The target is a bacterial Trm112 family protein.

Target sequence: MNASLLNKLCCPIDKHDLNIRIFAQHEDGEIKEALLTCPACSRYYPVVYGIPIMTPDAYREKALEEPILQKWGLEIAEGASQPFLLKE

Starting binder sequence: NSKIYKEFKKLVKNGNFDEVLKKVASYLKKGKYYYAADLLYLAEAKGFFKDYPELAIYALFMIKIIKGYLNVKDKKIKELFKRAIETAIEAIQ

In silico complex, binder last:
């Protein structure tokens, strides 16, 4: 994912600009692995192999996301008011 | 198509993951959504990505998104899937 695409991305739910935490970046500046977070709703969207994964919440699967989250040292919160929030 | 599948296998084996993504994006741009998803599903099921966990994770996410787009009936949810596909195509370039 390059900076041009990153500047276009917004939260699919509330259209807010997204914050980014980079876990892997190529020498040319391409973002390979990152966490996008919405500061308005706290939803997160993983970037995997340079691609933002923007699956609608009702169709997201914890088991599919856990391997990459564990690699990043992150964990999905249990019992939160909405699905797919991360533990602090 | 066994020829395209064999070429895909060679690209993965040789570490040509950018070319794998470009082929997936090409099929998606042409509206060949079932073909793109079936190719990724078959490659993942055959273990082509077993030594490449980031590509395997990508493939499973993309299969879910493409099949969601094809199968969901709610127009608002279908549009969210379509936007996710378009974002993935742009990320591949």
């Amino acid at each position: 994912m390059n900076a041009s695409l990153l500047n276009k991305l917004c939260c699919p739910i509330d259209k807010h600009d997204l914050n980014i935490r980079i876990f892997a970046q190529h020498e040319d500046g391409e973002i390979k692995e990152a966490l996008l977070t919405c500061p308005a709703c706290s939803r997160y969207y993983p970037v995997v192999y340079g691609i933002p994964i923007m699956t609608p919440d009702a169709y997201r699967e914890k088991a599919l996301e856990e391997p990459i989250l564990q690699k990043w040292g992150l964990e999905i919160a249990e019992g939160a008011s909405q699905p797919f929030l991360l533990k602090e | 198509n066994s020829k395209i599948y064999k070429e895909f296998k060679k690209l993965v084996k040789n570490g040509n993951f950018d070319e794998v993504l470009k082929k997936v994006a090409s099929y998606l741009k042409k509206g060949k959504y079932y073909y793109a998803a079936d190719l990724l599903y078959l490659a993942e099921a055959k273990g082509f990505f077993k030594d490449y966990p980031e590509l395997a994770i990508y493939a499973l996410f993309m299969i879910k998104i493409i099949k969601g787009y094809l199968n969901v009936k709610d127009k608002k949810i279908k549009e969210l899937f379509k936007r996710a596909i378009e974002t993935a195509i742009e990320a591949i370039q």

The structures and binding outcomes described here come from computational prediction, not from measurement.

## Step 1: I65L

With I65L, the binder is predicted to bind worse than the starting design, which remains the template (the best design so far). Ile65, in binder helix 4, only grazes the target's Ile53 and Thr55, while leucine settles against Thr55. The two side chains differ only in branching, and the contacts do not explain the decline.

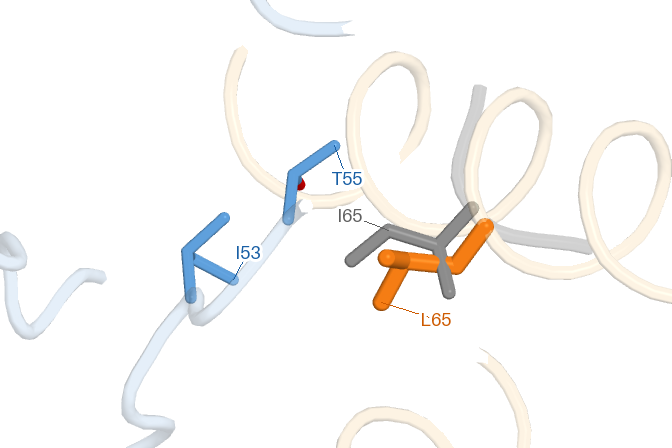
I65L beside target Ile53 and Thr55, with the old side chain in gray, the new one in orange and the target's residues in blue. The close-ups each come from a single predicted structure, whose polar contacts are dashed; the discussion ignores those that don't recur across predictions.

## Step 2: R83Y

Compared with the template, R83Y produces much tighter predicted binding. Arg83, in binder helix 5, places a positive charge near the target's Lys15. Tyrosine removes that charge, hydrogen-bonds to the backbone of target Cys10 and rests against Pro12 and Met54. Nearby, binder Leu80 gains contact with target Ile13, and binder Thr87 with Leu9 and Met54, although binder Val72 leaves target Tyr59. Relief of repulsion and closer packing could both contribute. The change enters the template.

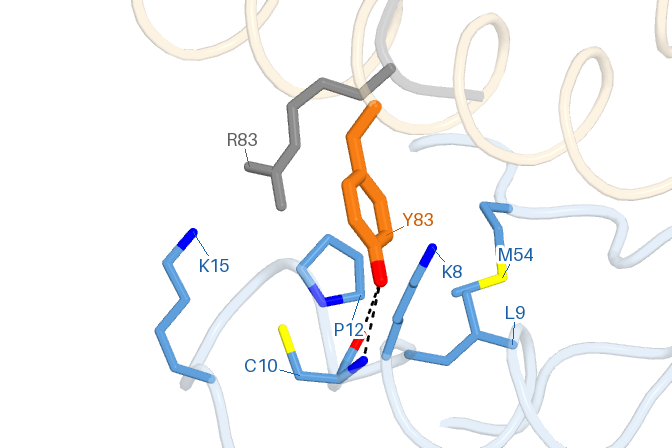
R83Y with target Lys8, Leu9, Cys10, Pro12, Lys15 and Met54.

## Step 3: A84L

If we introduce A84L, the model shows much looser binding. Ala84 in helix 5 lies against the target's Met54, and leucine touches the same residue without finding another partner. Elsewhere, binder Asp18 loses its hydrogen bond to target Tyr49, and binder Ile57 and Tyr58 lose contact with Pro67 and Ile53, respectively. The larger side chain probably pushes the surfaces out of register. Alanine stays.

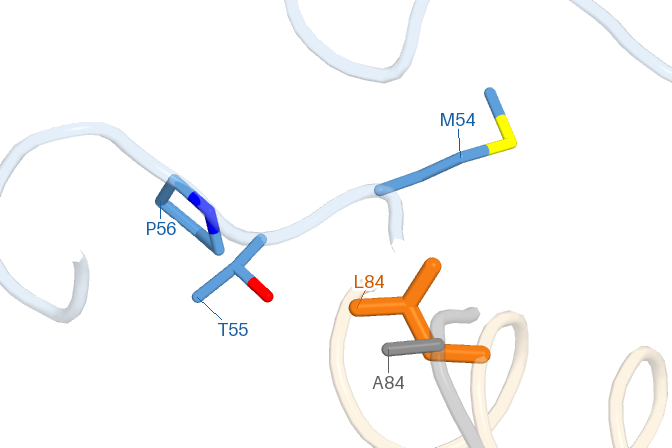
A84L with target Met54, Thr55 and Pro56.

## Step 4: E54D

The predicted effect of E54D is a reduction in binding. In this template, Glu54 of helix 4 lies along the target's Val48 and Ile68. Aspartate, shorter by one methylene, gives up that packing and forms a salt bridge with target Lys71, close to the like charge of Glu33. The ion pair apparently does not make up for the lost nonpolar contact, and glutamate is retained.

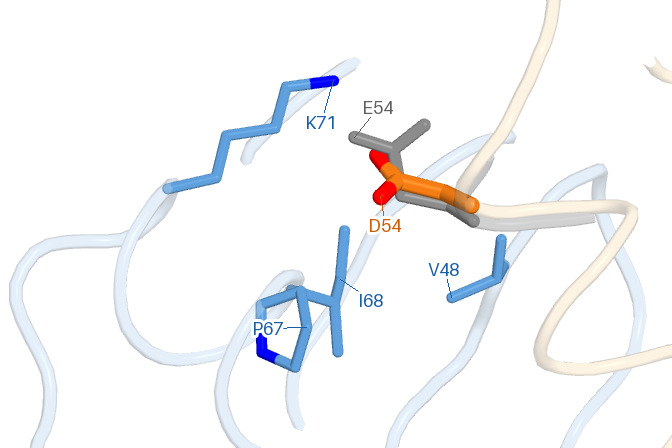
E54D with target Val48, Pro67, Ile68 and Lys71.

## Step 5: Y83N

The Y83N variant's affinity is estimated to be close to that of the template. Asparagine makes no lasting contact with the target, so the bond to Cys10 and the packing against Pro12 and Met54 disappear, as does the contact between binder Thr87 and target Leu9. That so much can go at no clear cost suggests that step 2 owed more to removing arginine from the vicinity of Lys15 than to adding a ring. The template keeps tyrosine.

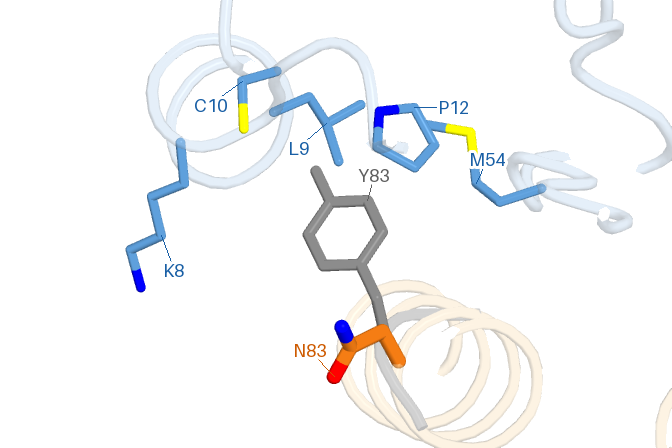
Y83N with target Lys8, Leu9, Cys10, Pro12 and Met54.

## Step 6: A91T

Computationally, the binder carrying A91T binds far less favorably than the template. Ala91, near the end of helix 5, touches the target's Ile51. Threonine also reaches Leu5 and Pro52, but one turn back, binder Thr87 loses target Met54. A branched, polar side chain may fit poorly on this nonpolar patch, and threonine is also less suited to a helix than alanine. The change is dropped.

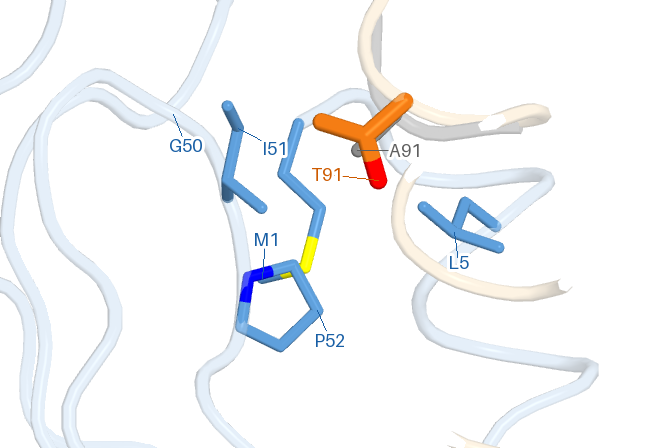
A91T with target Met1, Leu5, Gly50, Ile51 and Pro52.

## Step 7: K64N

As for K64N, the binder is expected to bind about as well as before. Lys64 in helix 4 lies against the target's Glu61 and forms a salt bridge with it. Asparagine instead hydrogen-bonds to the backbone of target Tyr59. Binder Ile77 gains contact with target Pro56, while binder Tyr58 loses Ile53. One polar interaction seems able to replace the other, and lysine remains.

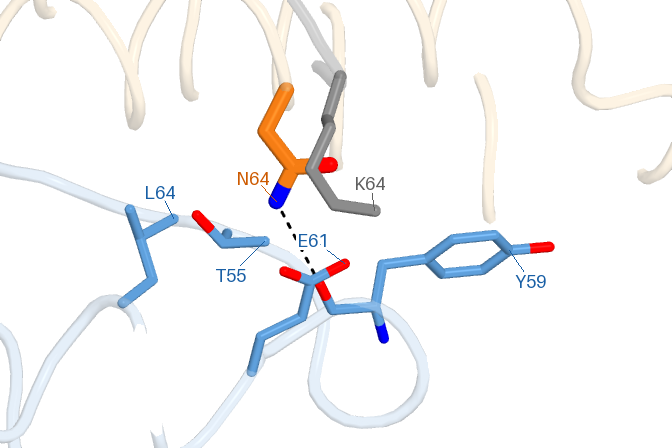
K64N with target Thr55, Tyr59, Glu61 and Leu64.

## Step 8: A91Q

Against the template, A91Q gives much looser predicted binding. Where alanine touches only Ile51, glutamine lies against the target's Met1, Leu5, Gly50 and Ile51, and hydrogen-bonds to Glu30 and the backbones of Met1 and Gly50. Binder Ile77 also gains target Pro56. Yet binder Thr87 again loses Met54, as in step 6. Both results suggest that a larger, more polar residue here disturbs the seating of helix 5, whatever contacts it adds. Alanine is kept.

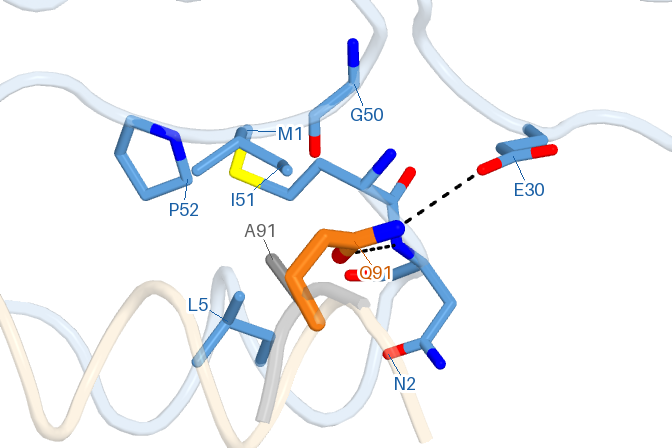
A91Q with target Met1, Asn2, Leu5, Glu30, Gly50, Ile51 and Pro52.

## Step 9: F61S

On introducing F61S, we see tighter binding in the model. Phe61 in helix 4 spreads across the target's Ile53, Leu64 and Glu65, whereas serine touches Ile53 alone. The ring may have been crowded in this template, but the contacts themselves offer no reason for the gain. Serine is carried forward.

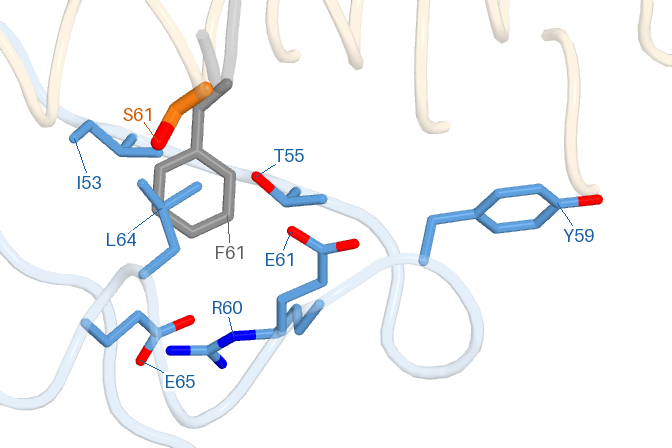
F61S with target Ile53, Thr55, Tyr59, Arg60, Glu61, Leu64 and Glu65.

## Step 10: Y58L

Judged against the template, the computed effect of Y58L is an improvement. Tyr58, one turn along helix 4 from the new serine, contacts only the target's Ile51. Leucine nestles among Tyr49, Ile51 and Ile53, and Leu21 of binder helix 2 now reaches Ile51 too. A compact aliphatic side chain appears to match this hydrophobic surface better than a long ring tipped with a hydroxyl. Leu58 joins the template.

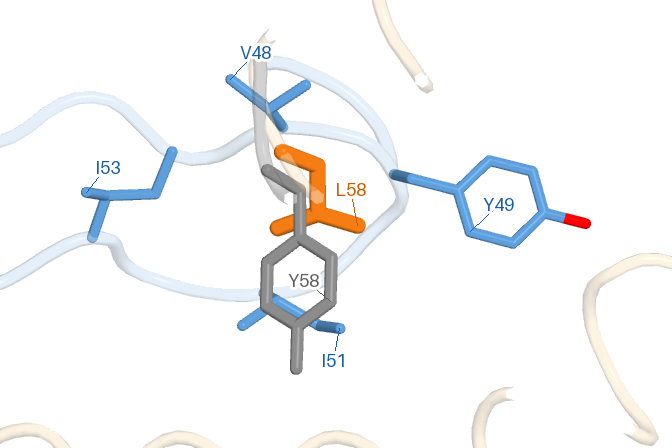
Y58L with target Val48, Tyr49, Ile51 and Ile53.

## Step 11: S61F

The estimated affinity of the S61F variant is similar to the template's. The restored ring extends the contact from target Ile53 to Val48, Leu64 and Glu65, and binder Ile77 gains Pro56. In exchange, helix 2 loses packing, with binder Phe17 and Asp18 leaving target Tyr49 and binder Leu21 leaving Ile51. The advantage of serine in step 9 may therefore have depended on having the bulky Tyr58 nearby. With no gain from the reversal, serine stays.

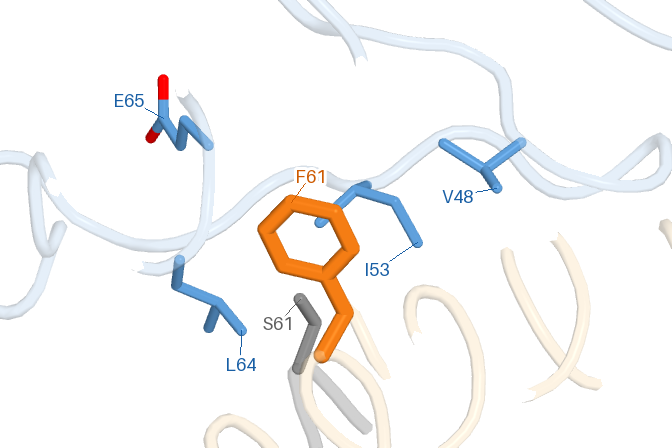
S61F with target Val48, Ile53, Leu64 and Glu65.

## Step 12: K64R

In the computation, the binder with K64R binds comparably to the template. Lys64 now lies against the target's Tyr59 and Glu61 and pairs with the charge of the latter. Arginine preserves the salt bridge and trades the packing for a hydrogen bond to the Tyr59 backbone. Together with step 7, this points to a site that accepts several polar side chains. The template is unchanged.

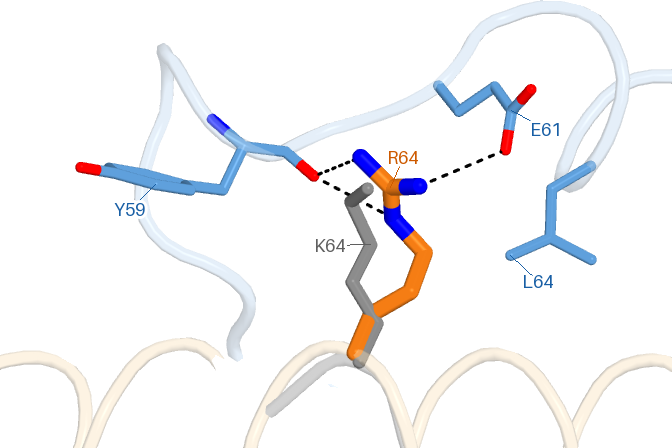
K64R with target Tyr59, Glu61 and Leu64.

## Step 13: E44K

With E44K, predicted binding ends up about where it was. Position 44 lies in binder helix 3, and neither glutamate nor lysine makes a persistent contact with the target. The charge reversal is presumably too far from the interface to matter, and it is not adopted.

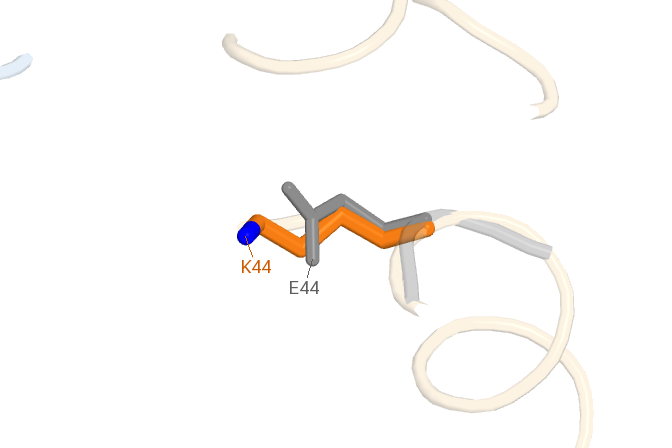
E44K, with no target residue near enough to be drawn.

## Step 14: E54L

Relative to the template, E54L produces equivalent predicted binding. By this stage Glu54 forms a salt bridge with the target's Lys71 while sitting near the like-charged Glu33. Leucine removes both the attraction and the repulsion, and packs against Ile68 and Lys71. Binder Ile57 gains target Leu64, and binder Leu58 gains Val48. Since glutamate and leucine fare alike and aspartate fared worse, nonpolar reach may matter more here than charge. Glutamate remains.

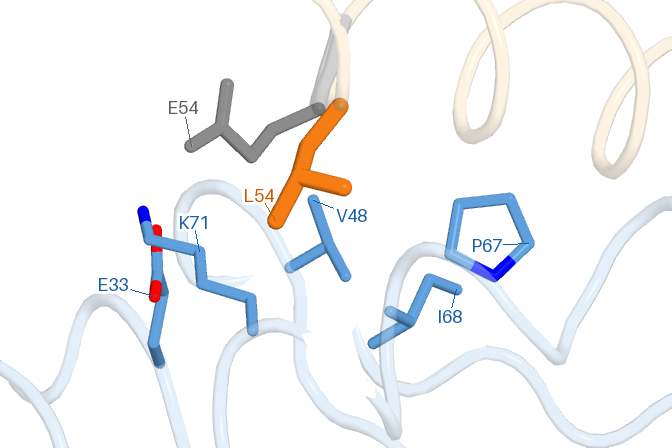
E54L with target Glu33, Val48, Pro67, Ile68 and Lys71.

## Step 15: T87S

If we make the change T87S, modelled binding holds steady. Thr87 in helix 5 fits against the target's Leu9, Pro52 and Met54. Serine, lacking the methyl group, only brushes these residues and Leu5. The methyl thus seems to add little, which suggests that the lost Thr87 contact in steps 6 and 8 was a sign of poor fit more than its cause. Threonine is retained.

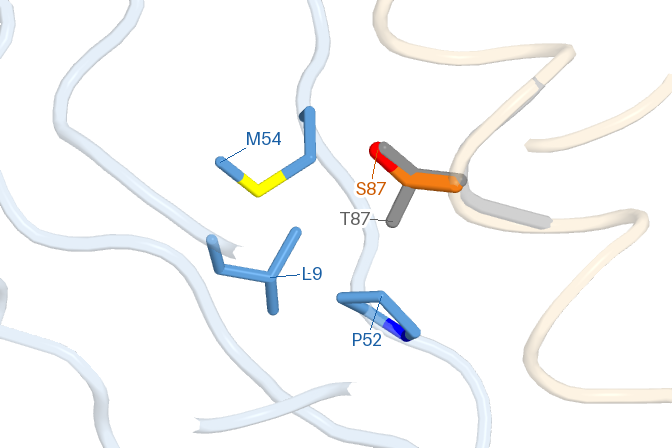
T87S with target Leu9, Pro52 and Met54.

## Step 16: I57V

The effect of I57V on predicted binding is neutral. Ile57 in helix 4 rests on the target's Pro67 and Ile68, and valine keeps both contacts, while neighboring Leu58 picks up target Val48. The smaller branched side chain appears sufficient for this patch, but brings no advantage, so isoleucine stays.

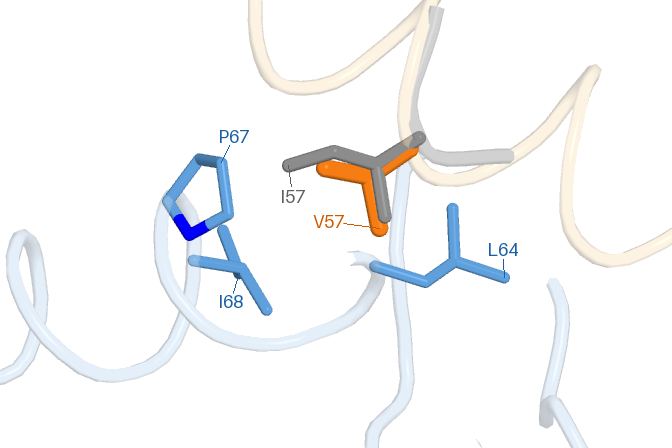
I57V with target Leu64, Pro67 and Ile68.

## What the target asks of a binder

The best design carries R83Y, F61S and Y58L. It is predicted to bind far better than the starting design, with a confidently modelled interface.

Final binder sequence: NSKIYKEFKKLVKNGNFDEVLKKVASYLKKGKYYYAADLLYLAEAKGFFKDYPELAILALSMIKIIKGYLNVKDKKIKELFKYAIETAIEAIQ

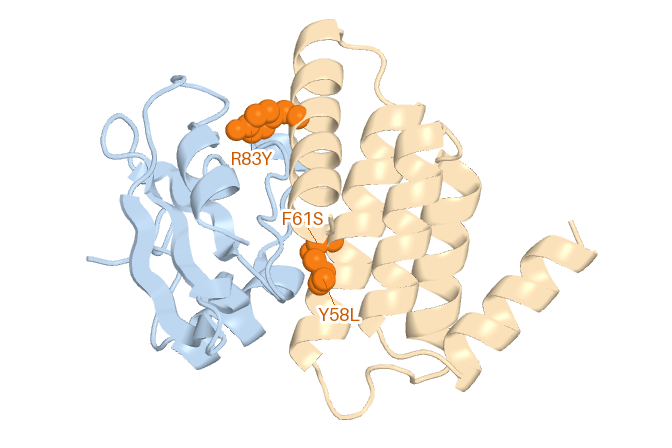
The whole final complex, with the target in pale blue, the binder in pale orange and the side chains that differ from the start as orange spheres.

The predictions favor close, largely nonpolar packing along the target's stretch from Tyr49 to Pro56. Binder Phe17, Leu21, Leu55 and Leu58 gather around target Tyr49, to which binder Asp18 makes a hydrogen bond, and Leu58 also covers Ile51 and Ile53. From helix 5, Leu80 and Phe81 meet target Pro56, and Ile92 meets Ile51. Of these residues only position 58 was varied, and there leucine is preferred to tyrosine.

The strongest predicted preferences lie in helix 5. Positions 84 and 91, facing target Met54 and Ile51, favor alanine over every larger residue tried. Position 83 favors a neutral side chain, with tyrosine and asparagine both serving. In helix 4, position 54 does best with the reach of glutamate or leucine, and position 65 with isoleucine. There is more latitude at position 64 (lysine, arginine or asparagine), at 57 (isoleucine or valine) and, once Leu58 is present, at 61 (serine or phenylalanine). Position 87 in helix 5 likewise accepts threonine or serine.

The predictions argue against a positive charge beside target Lys15, a short acidic side chain at binder position 54 and extra bulk at the two alanines, even when that bulk brings new contacts.